A binder for this site on the Hpt domain-containing protein from Flavobacteriia had to suit a mixed, mostly helical surface. Aromatic rings, methionines and other nonpolar groups, which gain from being shielded from water, lay close to charged and polar groups, which are costly to bury without a partner. All structures and all shifts in binding described here came from computation, and none was checked by experiment.

Target sequence: MEKEYSFKTALDSSVLEDFYEGDLGYALSMFELFNEQIPLEISTLQEALSKGDLEGCRRVLHKIKPNFVMVGNSPLSEFCTKIERDIKVGLINFDQAKPEIESIIEEIQETLILLKEETAQLKQHLNQ

Starting minibinder, 79 residues: MSKEIREFFDFVYEGTIKFQAFFYAKGGRLRFHIFLEDEDGDYPYEYPGTISVPDDFTEEDAIDLIKEEAEEFLKEVEQ

This is the structural model for those sequences.
């Protein structure tokens, strides 16, 4: 009996299974891309926050939100879209946006913790 | 010799239509997902794909192919 791999992250594993159609090499590569790139984007977002640069914050959120779909966290992508849109149309100012963006950063960091665990398990599986 | 290439990038088609794409190429295959941005800044449409590619395939080749695939995807969404 062949062993199959199931994504173990609490995010959206059914979406991940459908999304990658069993191509675990592709999934691993996309997880590694996330683990390599998203911390850099967090740093950029934190720098924009420290400068009060609301448009800079919006641009980073826009850039990174499909990444959350690729790792099974579509709710975080939707949250980023809502905040980005509110900024773009002028519904919230910097003081209103800051706590929302800080919450997004916390969720990204939680996602990174879970994804690093998933990445390690997936690497182990592919090396068998 | 198989080279592993992976990246994500965004691009604008015809000045206004925004996409983001993710891709992975290894072993003669290019795997990708293309996301089309709507006017609200959401990505309601995603397009997965697989294309056979030669061993000397480059990142620039992948980006060019993905832009072509995005154009075809846009035609399907607009129908």
């Amino acid at each position: 009996m062949e062993k199959e791999y199931s994504f173990k992250t609490a995010l959206d594993s059914s979406v991940l299974e459908d999304f990658y159609e069993g191509d675990l090499g592709y999934a691993l590569s996309m997880f590694e891309l996330f683990n390599e790139q998203i911390p850099l984007e967090i740093s950029t977002l934190q720098e924009a926050l420290s400068k009060g640069d609301l448009e800079g914050c919006r641009r980073v959120l826009h850039k990174i939100k499909p990444n959350f779909v690729m790792v099974g966290n579509s709710p975080l992508s939707e949250f980023c879209t809502k905040i980005e849109r509110d900024i773009k149309v002028g519904l919230i100012n910097f003081d209103q946006a800051k706590p929302e963006i800080e919450s997004i950063i916390e969720e990204i960091q939680e996602t990174l913790i879970l994804l690093k665990e998933e990445t390690a398990q997936l690497k182990q599986h592919l090396n068998q | 010799m198989s080279k592993e290439i992976r990246e994500f990038f965004d691009f604008v088609y015809e000045g206004t239509i925004k996409f983001q794409a993710f891709f992975y190429a290894k072993g003669g295959r290019l795997r990708f997902h293309i996301f089309l941005e709507d006017e609200d800044g959401d990505y309601p449409y995603e397009y997965p794909g697989t294309i056979s590619v030669p061993d000397d395939f480059t990142e620039e080749d992948a980006i060019d192919l993905i832009k072509e695939e995005a154009e075809e995807f846009l035609k399907e969404v607009e129908q």

In the starting model, the binder's strands presented F22, H33 and F35 to a patch including target F19, M30, P66, V69 and M70. Binder R6 and R31 formed salt bridges, while the loop carrying binder E37 and Y43 reached target H62 and K65. Each variant was made from the parent sequence, meaning the best design up to that point, and every mutation was in the binder.

Q20K/F22L/F35E was strongly disfavored by the calculation, and no reliable binding mode emerged. In the parent, both phenylalanines lay against target P66 and M70, and binder Q20 hydrogen-bonded to the backbone of target K63. Shrinking one ring and replacing the other with a charge plausibly spoiled the nonpolar contact, although the mutations could not be judged separately.

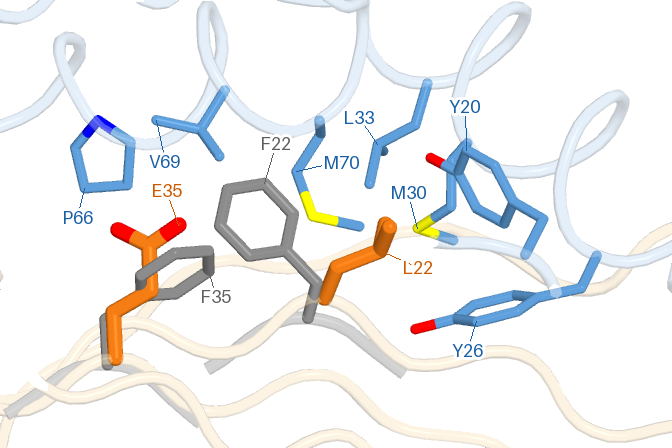
F22L and F35E overlaid on the parent's pose near target M30, P66, V69 and M70, with old side chains gray, new ones orange and target residues blue. Throughout, dashed lines are the polar contacts of just the one model drawn; only those that persist from model to model count as bonds in the text.

R6A/F32Q/D40S left predicted binding about the same, and the parent was kept. Alanine in the first strand gave up salt bridges to target E32 and E36, serine in the loop retained little contact with target R85, and binder position 32 only grazed target Y26 either way. These charged contacts appeared dispensable, at least in this combination.

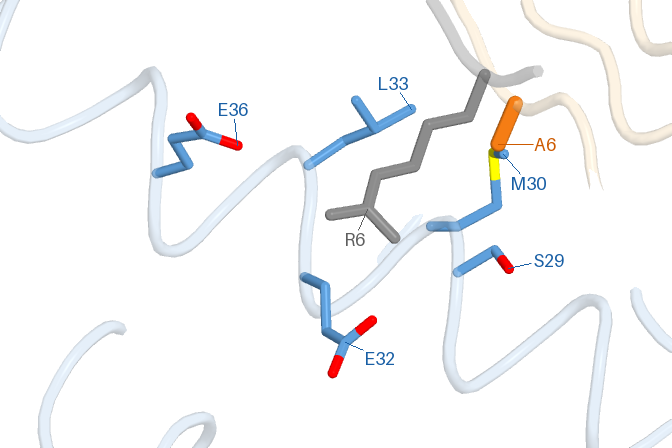
R6A beside target S29, E32, L33 and E36.

For Q20R, in the second strand, the calculation showed no clear preference. Arginine kept the hydrogen bond to the target K63 backbone and added one to target N67, while binder H33 lost its contacts with target Y26. The extra bond brought no net gain, and glutamine stayed.

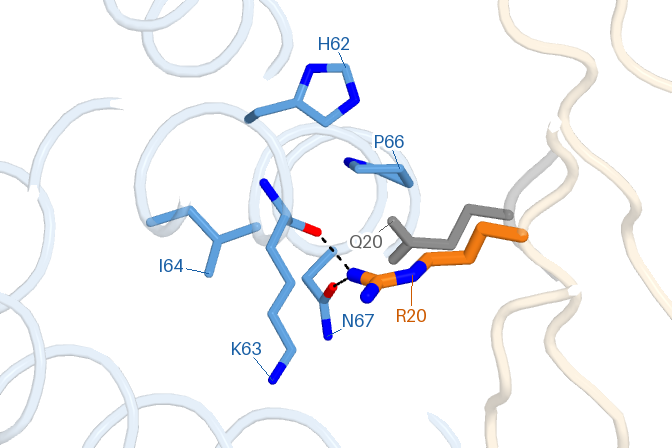
Q20R with target K63, P66 and N67.

F23V was computed to be roughly neutral and was not carried forward. Both side chains at this second-strand position made only glancing contact with target M30, so the ring probably contributed little to the interface.

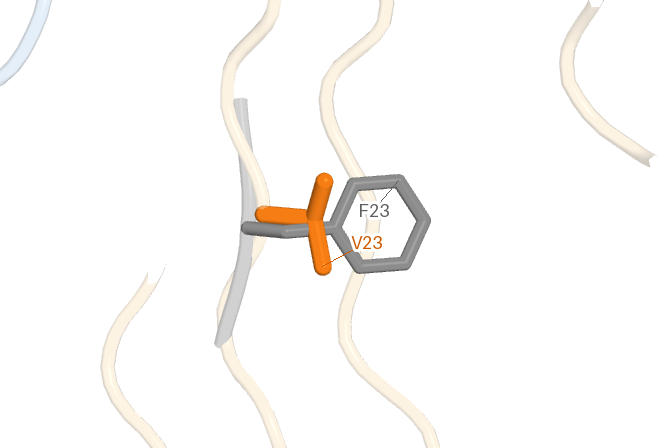
F23V, with no target residue near enough to be drawn.

F22V, one position earlier, was disfavored by the calculation. Valine still reached target M30 and M70 but no longer P66 or N67. New contacts from binder F8 and D10 did not compensate, suggesting that this position needed a side chain large enough to span the patch.

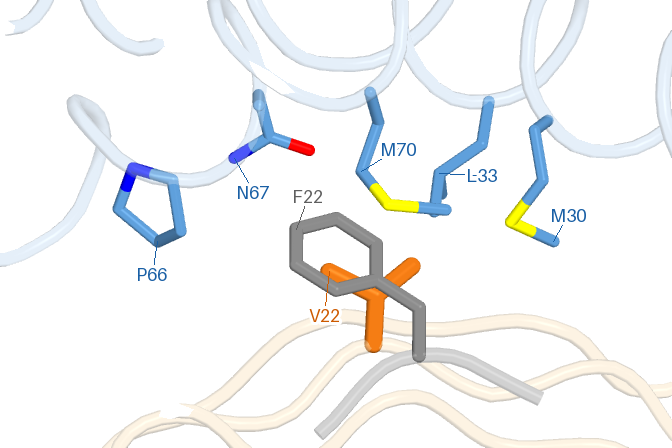
F22V among target M30, P66, N67 and M70.

F23I/R31L/Y43N was computed to be highly unfavorable, and the complex could not be modelled with confidence. Binder R31 had paired with target D23, and binder Y43 had rested against target K65 and P66. Their loss was a likelier cause than the change at the peripheral position 23, but this variant did not separate them.

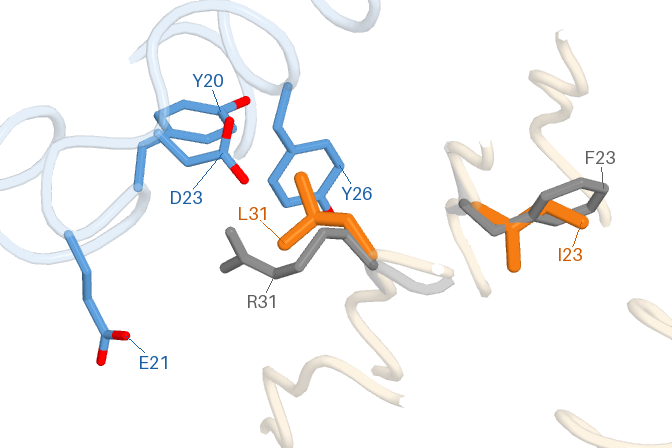
R31L and F23I overlaid on the parent's pose, with target Y20, E21, D23 and Y26.

P48Y was favored by the calculation and entered the parent sequence. Proline in the fourth strand had made no lasting target contact, whereas tyrosine hydrogen-bonded to target D18 and lay against target F19, although binder H33 lost hold of target Y26. Removing proline may also have helped the strand, since proline lacks the backbone NH used in sheet pairing.

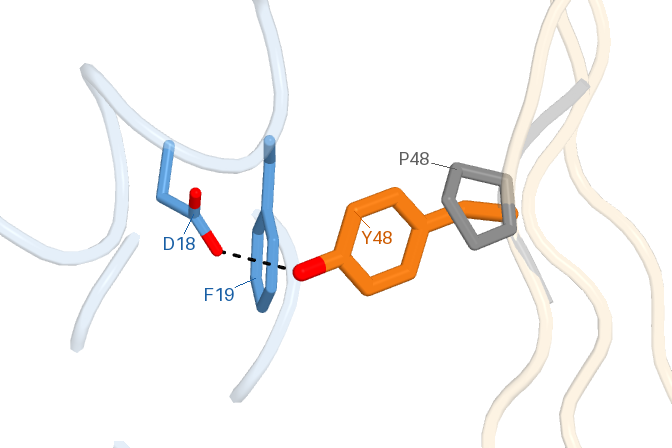
P48Y with target D18 and F19.

With F22M/H33N/E37K, the computed result was very unfavorable and gave no dependable pose. The mutations removed the rings at binder positions 22 and 33, both in contact with target M70, and reversed the charge of the group bonded to target H62. Any of these could have contributed.

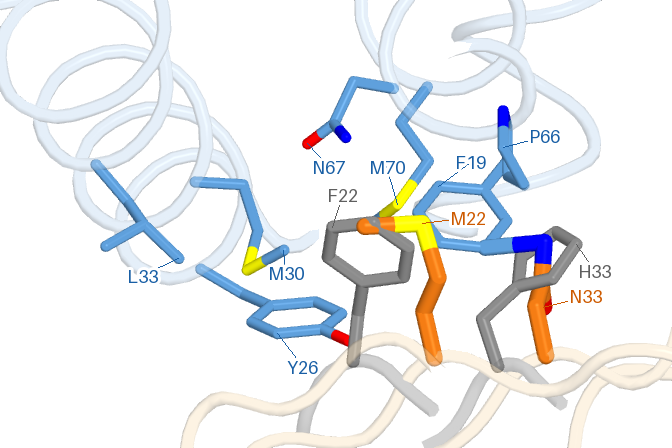
F22M and H33N near target F19, Y26, M30 and M70.

The loop mutation Y43E was disfavored in the calculation. Tyrosine had hydrogen-bonded to target H62 and nestled against target H62, K65 and P66. Glutamate held none of these contacts, and the backbone bond from binder G41 to target K65 also disappeared. A nearby lysine was evidently not enough to make an acid a substitute for the ring.

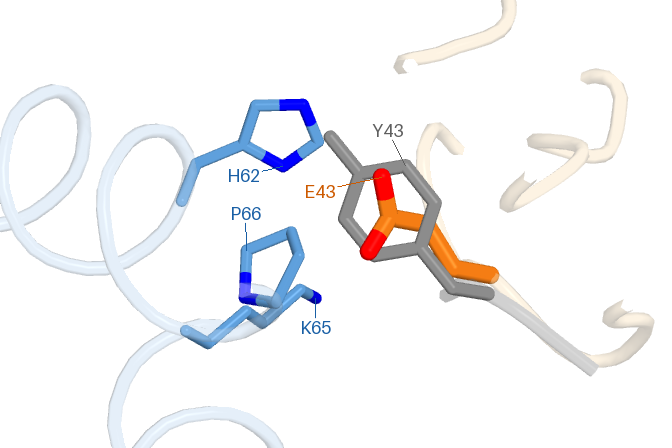
Y43E beside target H62, K65 and P66.

F8Q was computed to be favorable and joined P48Y in the parent sequence. This first-strand phenylalanine had touched target L33 and Q37 in the starting model but had no persistent contact in its immediate parent. Glutamine hydrogen-bonded to target N67, apparently putting an idle position to use.

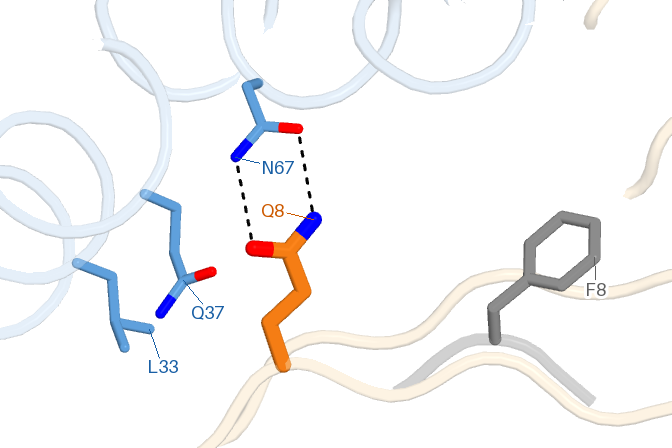
F8Q near target L33, Q37 and N67, with the old binder overlaid on the new pose.

F22T/Y24I/D42E was heavily disfavored by the calculation, leaving no trustworthy placement of the binder. Two second-strand rings, which had covered target residues including Y26, M30 and M70, became smaller branched side chains, and the acid paired with target R85 grew longer. The earlier F22V result made position 22 a reasonable suspect without clearing the others.

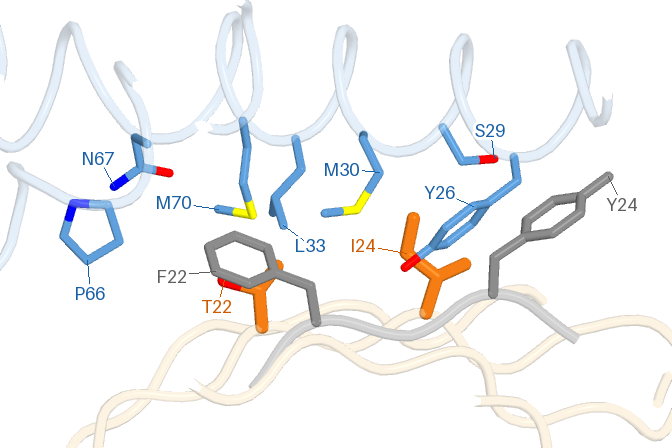
Y24I and F22T with target Y26, S29, M30 and M70.

Q8H made little computed difference, so glutamine remained. Histidine contacted and hydrogen-bonded to target Q37 in place of target N67. Together with F8Q, this suggested that the position suited a polar side chain able to bond to either amide.

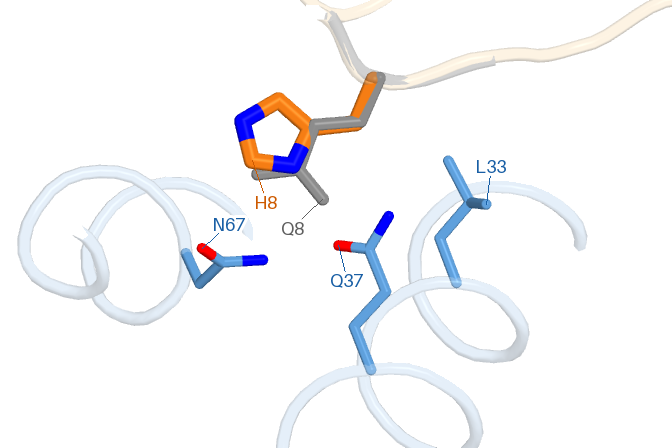
Q8H with target L33, Q37 and N67.

E46W, in the fourth strand, was favored by the calculation and was carried forward. Glutamate had only skimmed target F19 and V69, while tryptophan settled against both, probably a better match for their nonpolar surfaces. Binder R29 also gained a salt bridge to target D23, and binder H33 gained a bond to the target F19 backbone and contact with target Y20. Binder Y48 gave up its contact with target F19.

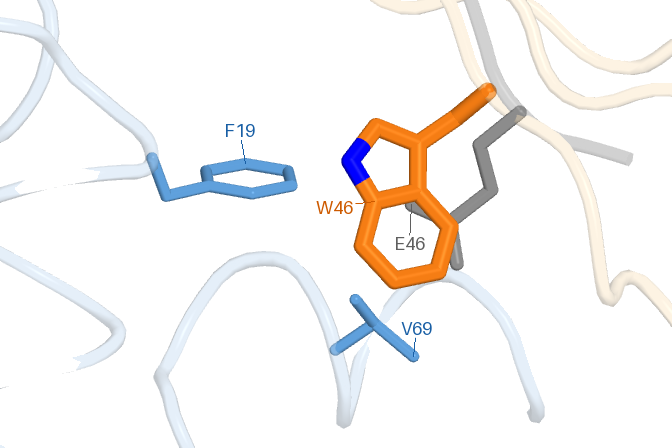
E46W beside target F19 and V69.

At the same position, W46R was computed to be unfavorable. Arginine lost target F19 and scarcely reached V69, and the new polar bonds from binder R29 and H33 vanished. Since residues of both charges fared worse than tryptophan, a broad nonpolar face seemed to be what counted.

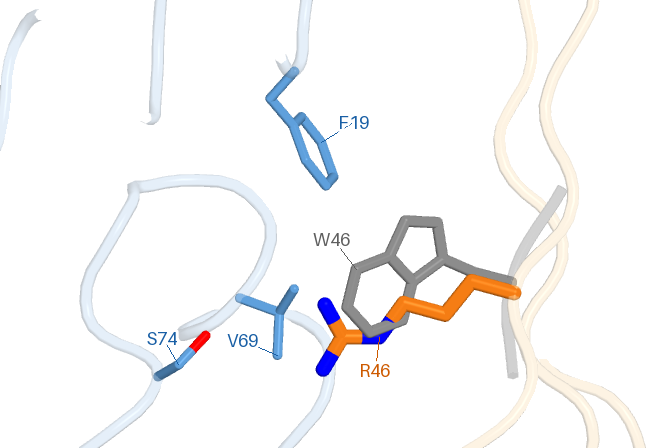
W46R with target F19, V69 and S74.

F35Y, which added only a hydroxyl in the third strand, was disfavored by the calculation. The ring kept target P66, V69 and M70 but lost F19, and binder W46 lost target V69. The hydroxyl may have been hard to accommodate in this nonpolar setting, displacing the ring and its neighbor.

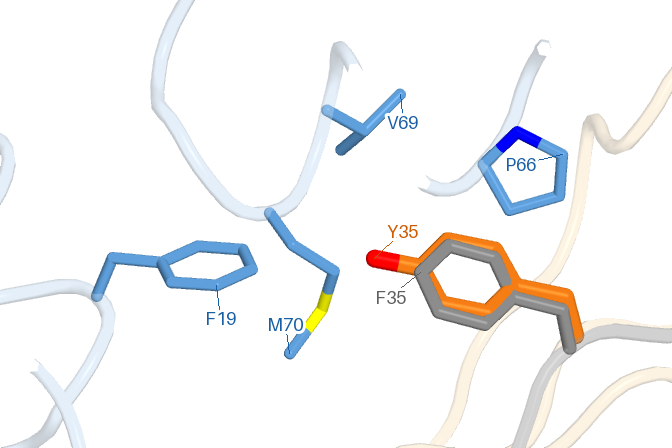
F35Y among target F19, P66, V69 and M70.

R31T came out about level with the parent in the calculation and was not retained. Threonine in the third strand preserved contact with target Y26 without the salt bridge to target D23. That ion pair probably added little, as is common where water competes for the charges.

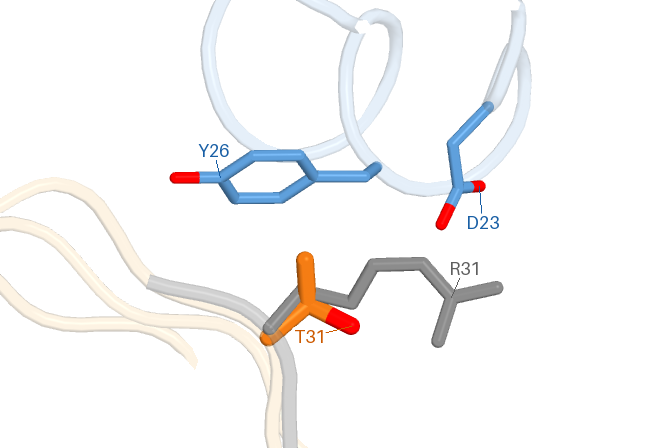
R31T beside target D23 and Y26.

R6M/F22S/E37D was computed to be far less favorable, with no convincing bound arrangement. It removed the charge paired with target E32 and E36, shortened the acid bonded to target H62, and left a small polar group where binder F22 had been. The lost ring was again a plausible contributor, though not an isolated one.

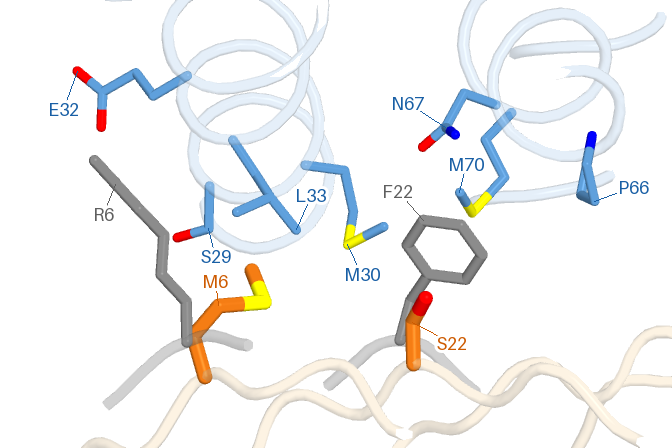
R6M and F22S near target M30, E32, E36 and M70.

E37D alone was disfavored by the calculation, though less severely. Aspartate kept both the hydrogen bond and the contact with target H62, so the local interactions did not explain the result. The shorter side chain may have shifted the binder, since binder H33, D42 and Y48 lost contacts with target Y20, T81 and Y26, respectively, while Y48 gained a bond to target E21.

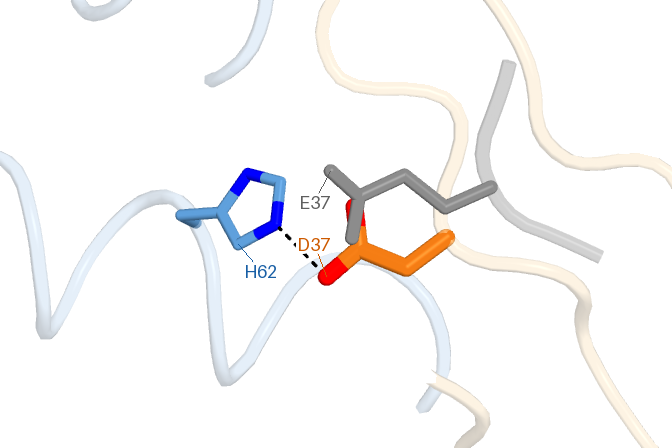
E37D with target H62.

R6K/Y24A/T50K was computed to be favorable and became the parent sequence. Binder K6 kept the salt bridge to target E32 but not E36, binder A24 kept target Y26 but not G25 or S29, and binder position 50 had no stable contact before or after. Binder E4 gained a hydrogen bond to target S29 while approaching the like charge of target E32, and binder W46 lost target V69. These contacts did not readily explain the gain, and no single mutation could be credited.

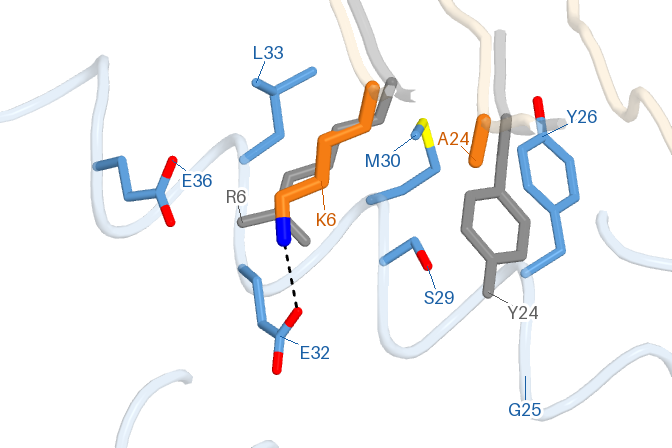
R6K and Y24A with target Y26, S29, E32 and E36.

The best design overall was R6K/F8Q/Y24A/E46W/P48Y/T50K. The calculation strongly favored it over the starting binder, and its interface was modelled with confidence.

Final sequence: MSKEIKEQFDFVYEGTIKFQAFFAAKGGRLRFHIFLEDEDGDYPYWYYGKISVPDDFTEEDAIDLIKEEAEEFLKEVEQ

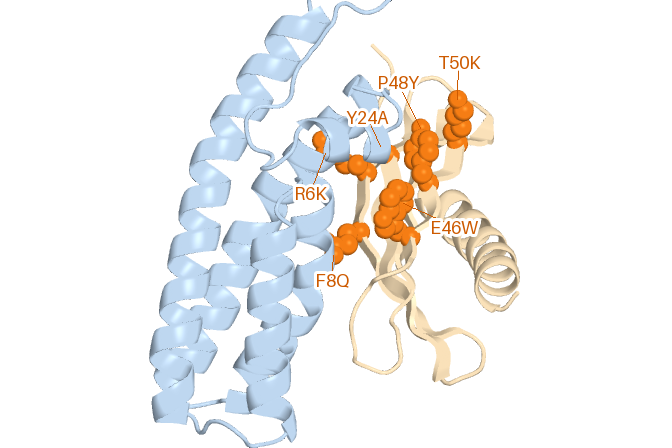
The whole final complex, with the target pale blue, the binder pale orange and the side chains that differ from the start as orange spheres.

Taken together, the predictions favored aromatic cover for the target's nonpolar patch: binder F22 across target M30, P66 and M70, binder F35 against target F19, P66, V69 and M70, and binder W46 on target F19. Binder H33 shared this surface but was never changed alone. Around it, they favored tyrosine over proline at binder position 48, a hydrogen-bonding glutamine or histidine at 8, and binder Y43 and the full-length glutamate E37 beside target H62. The salt bridges from binder positions 6 and 31 and the ring at 24 appeared negotiable. The changes to avoid, by these predictions, were shrinking binder residue 22, adding polarity at 35, shortening 37, and exchanging the rings at 43 or 46 for charged side chains.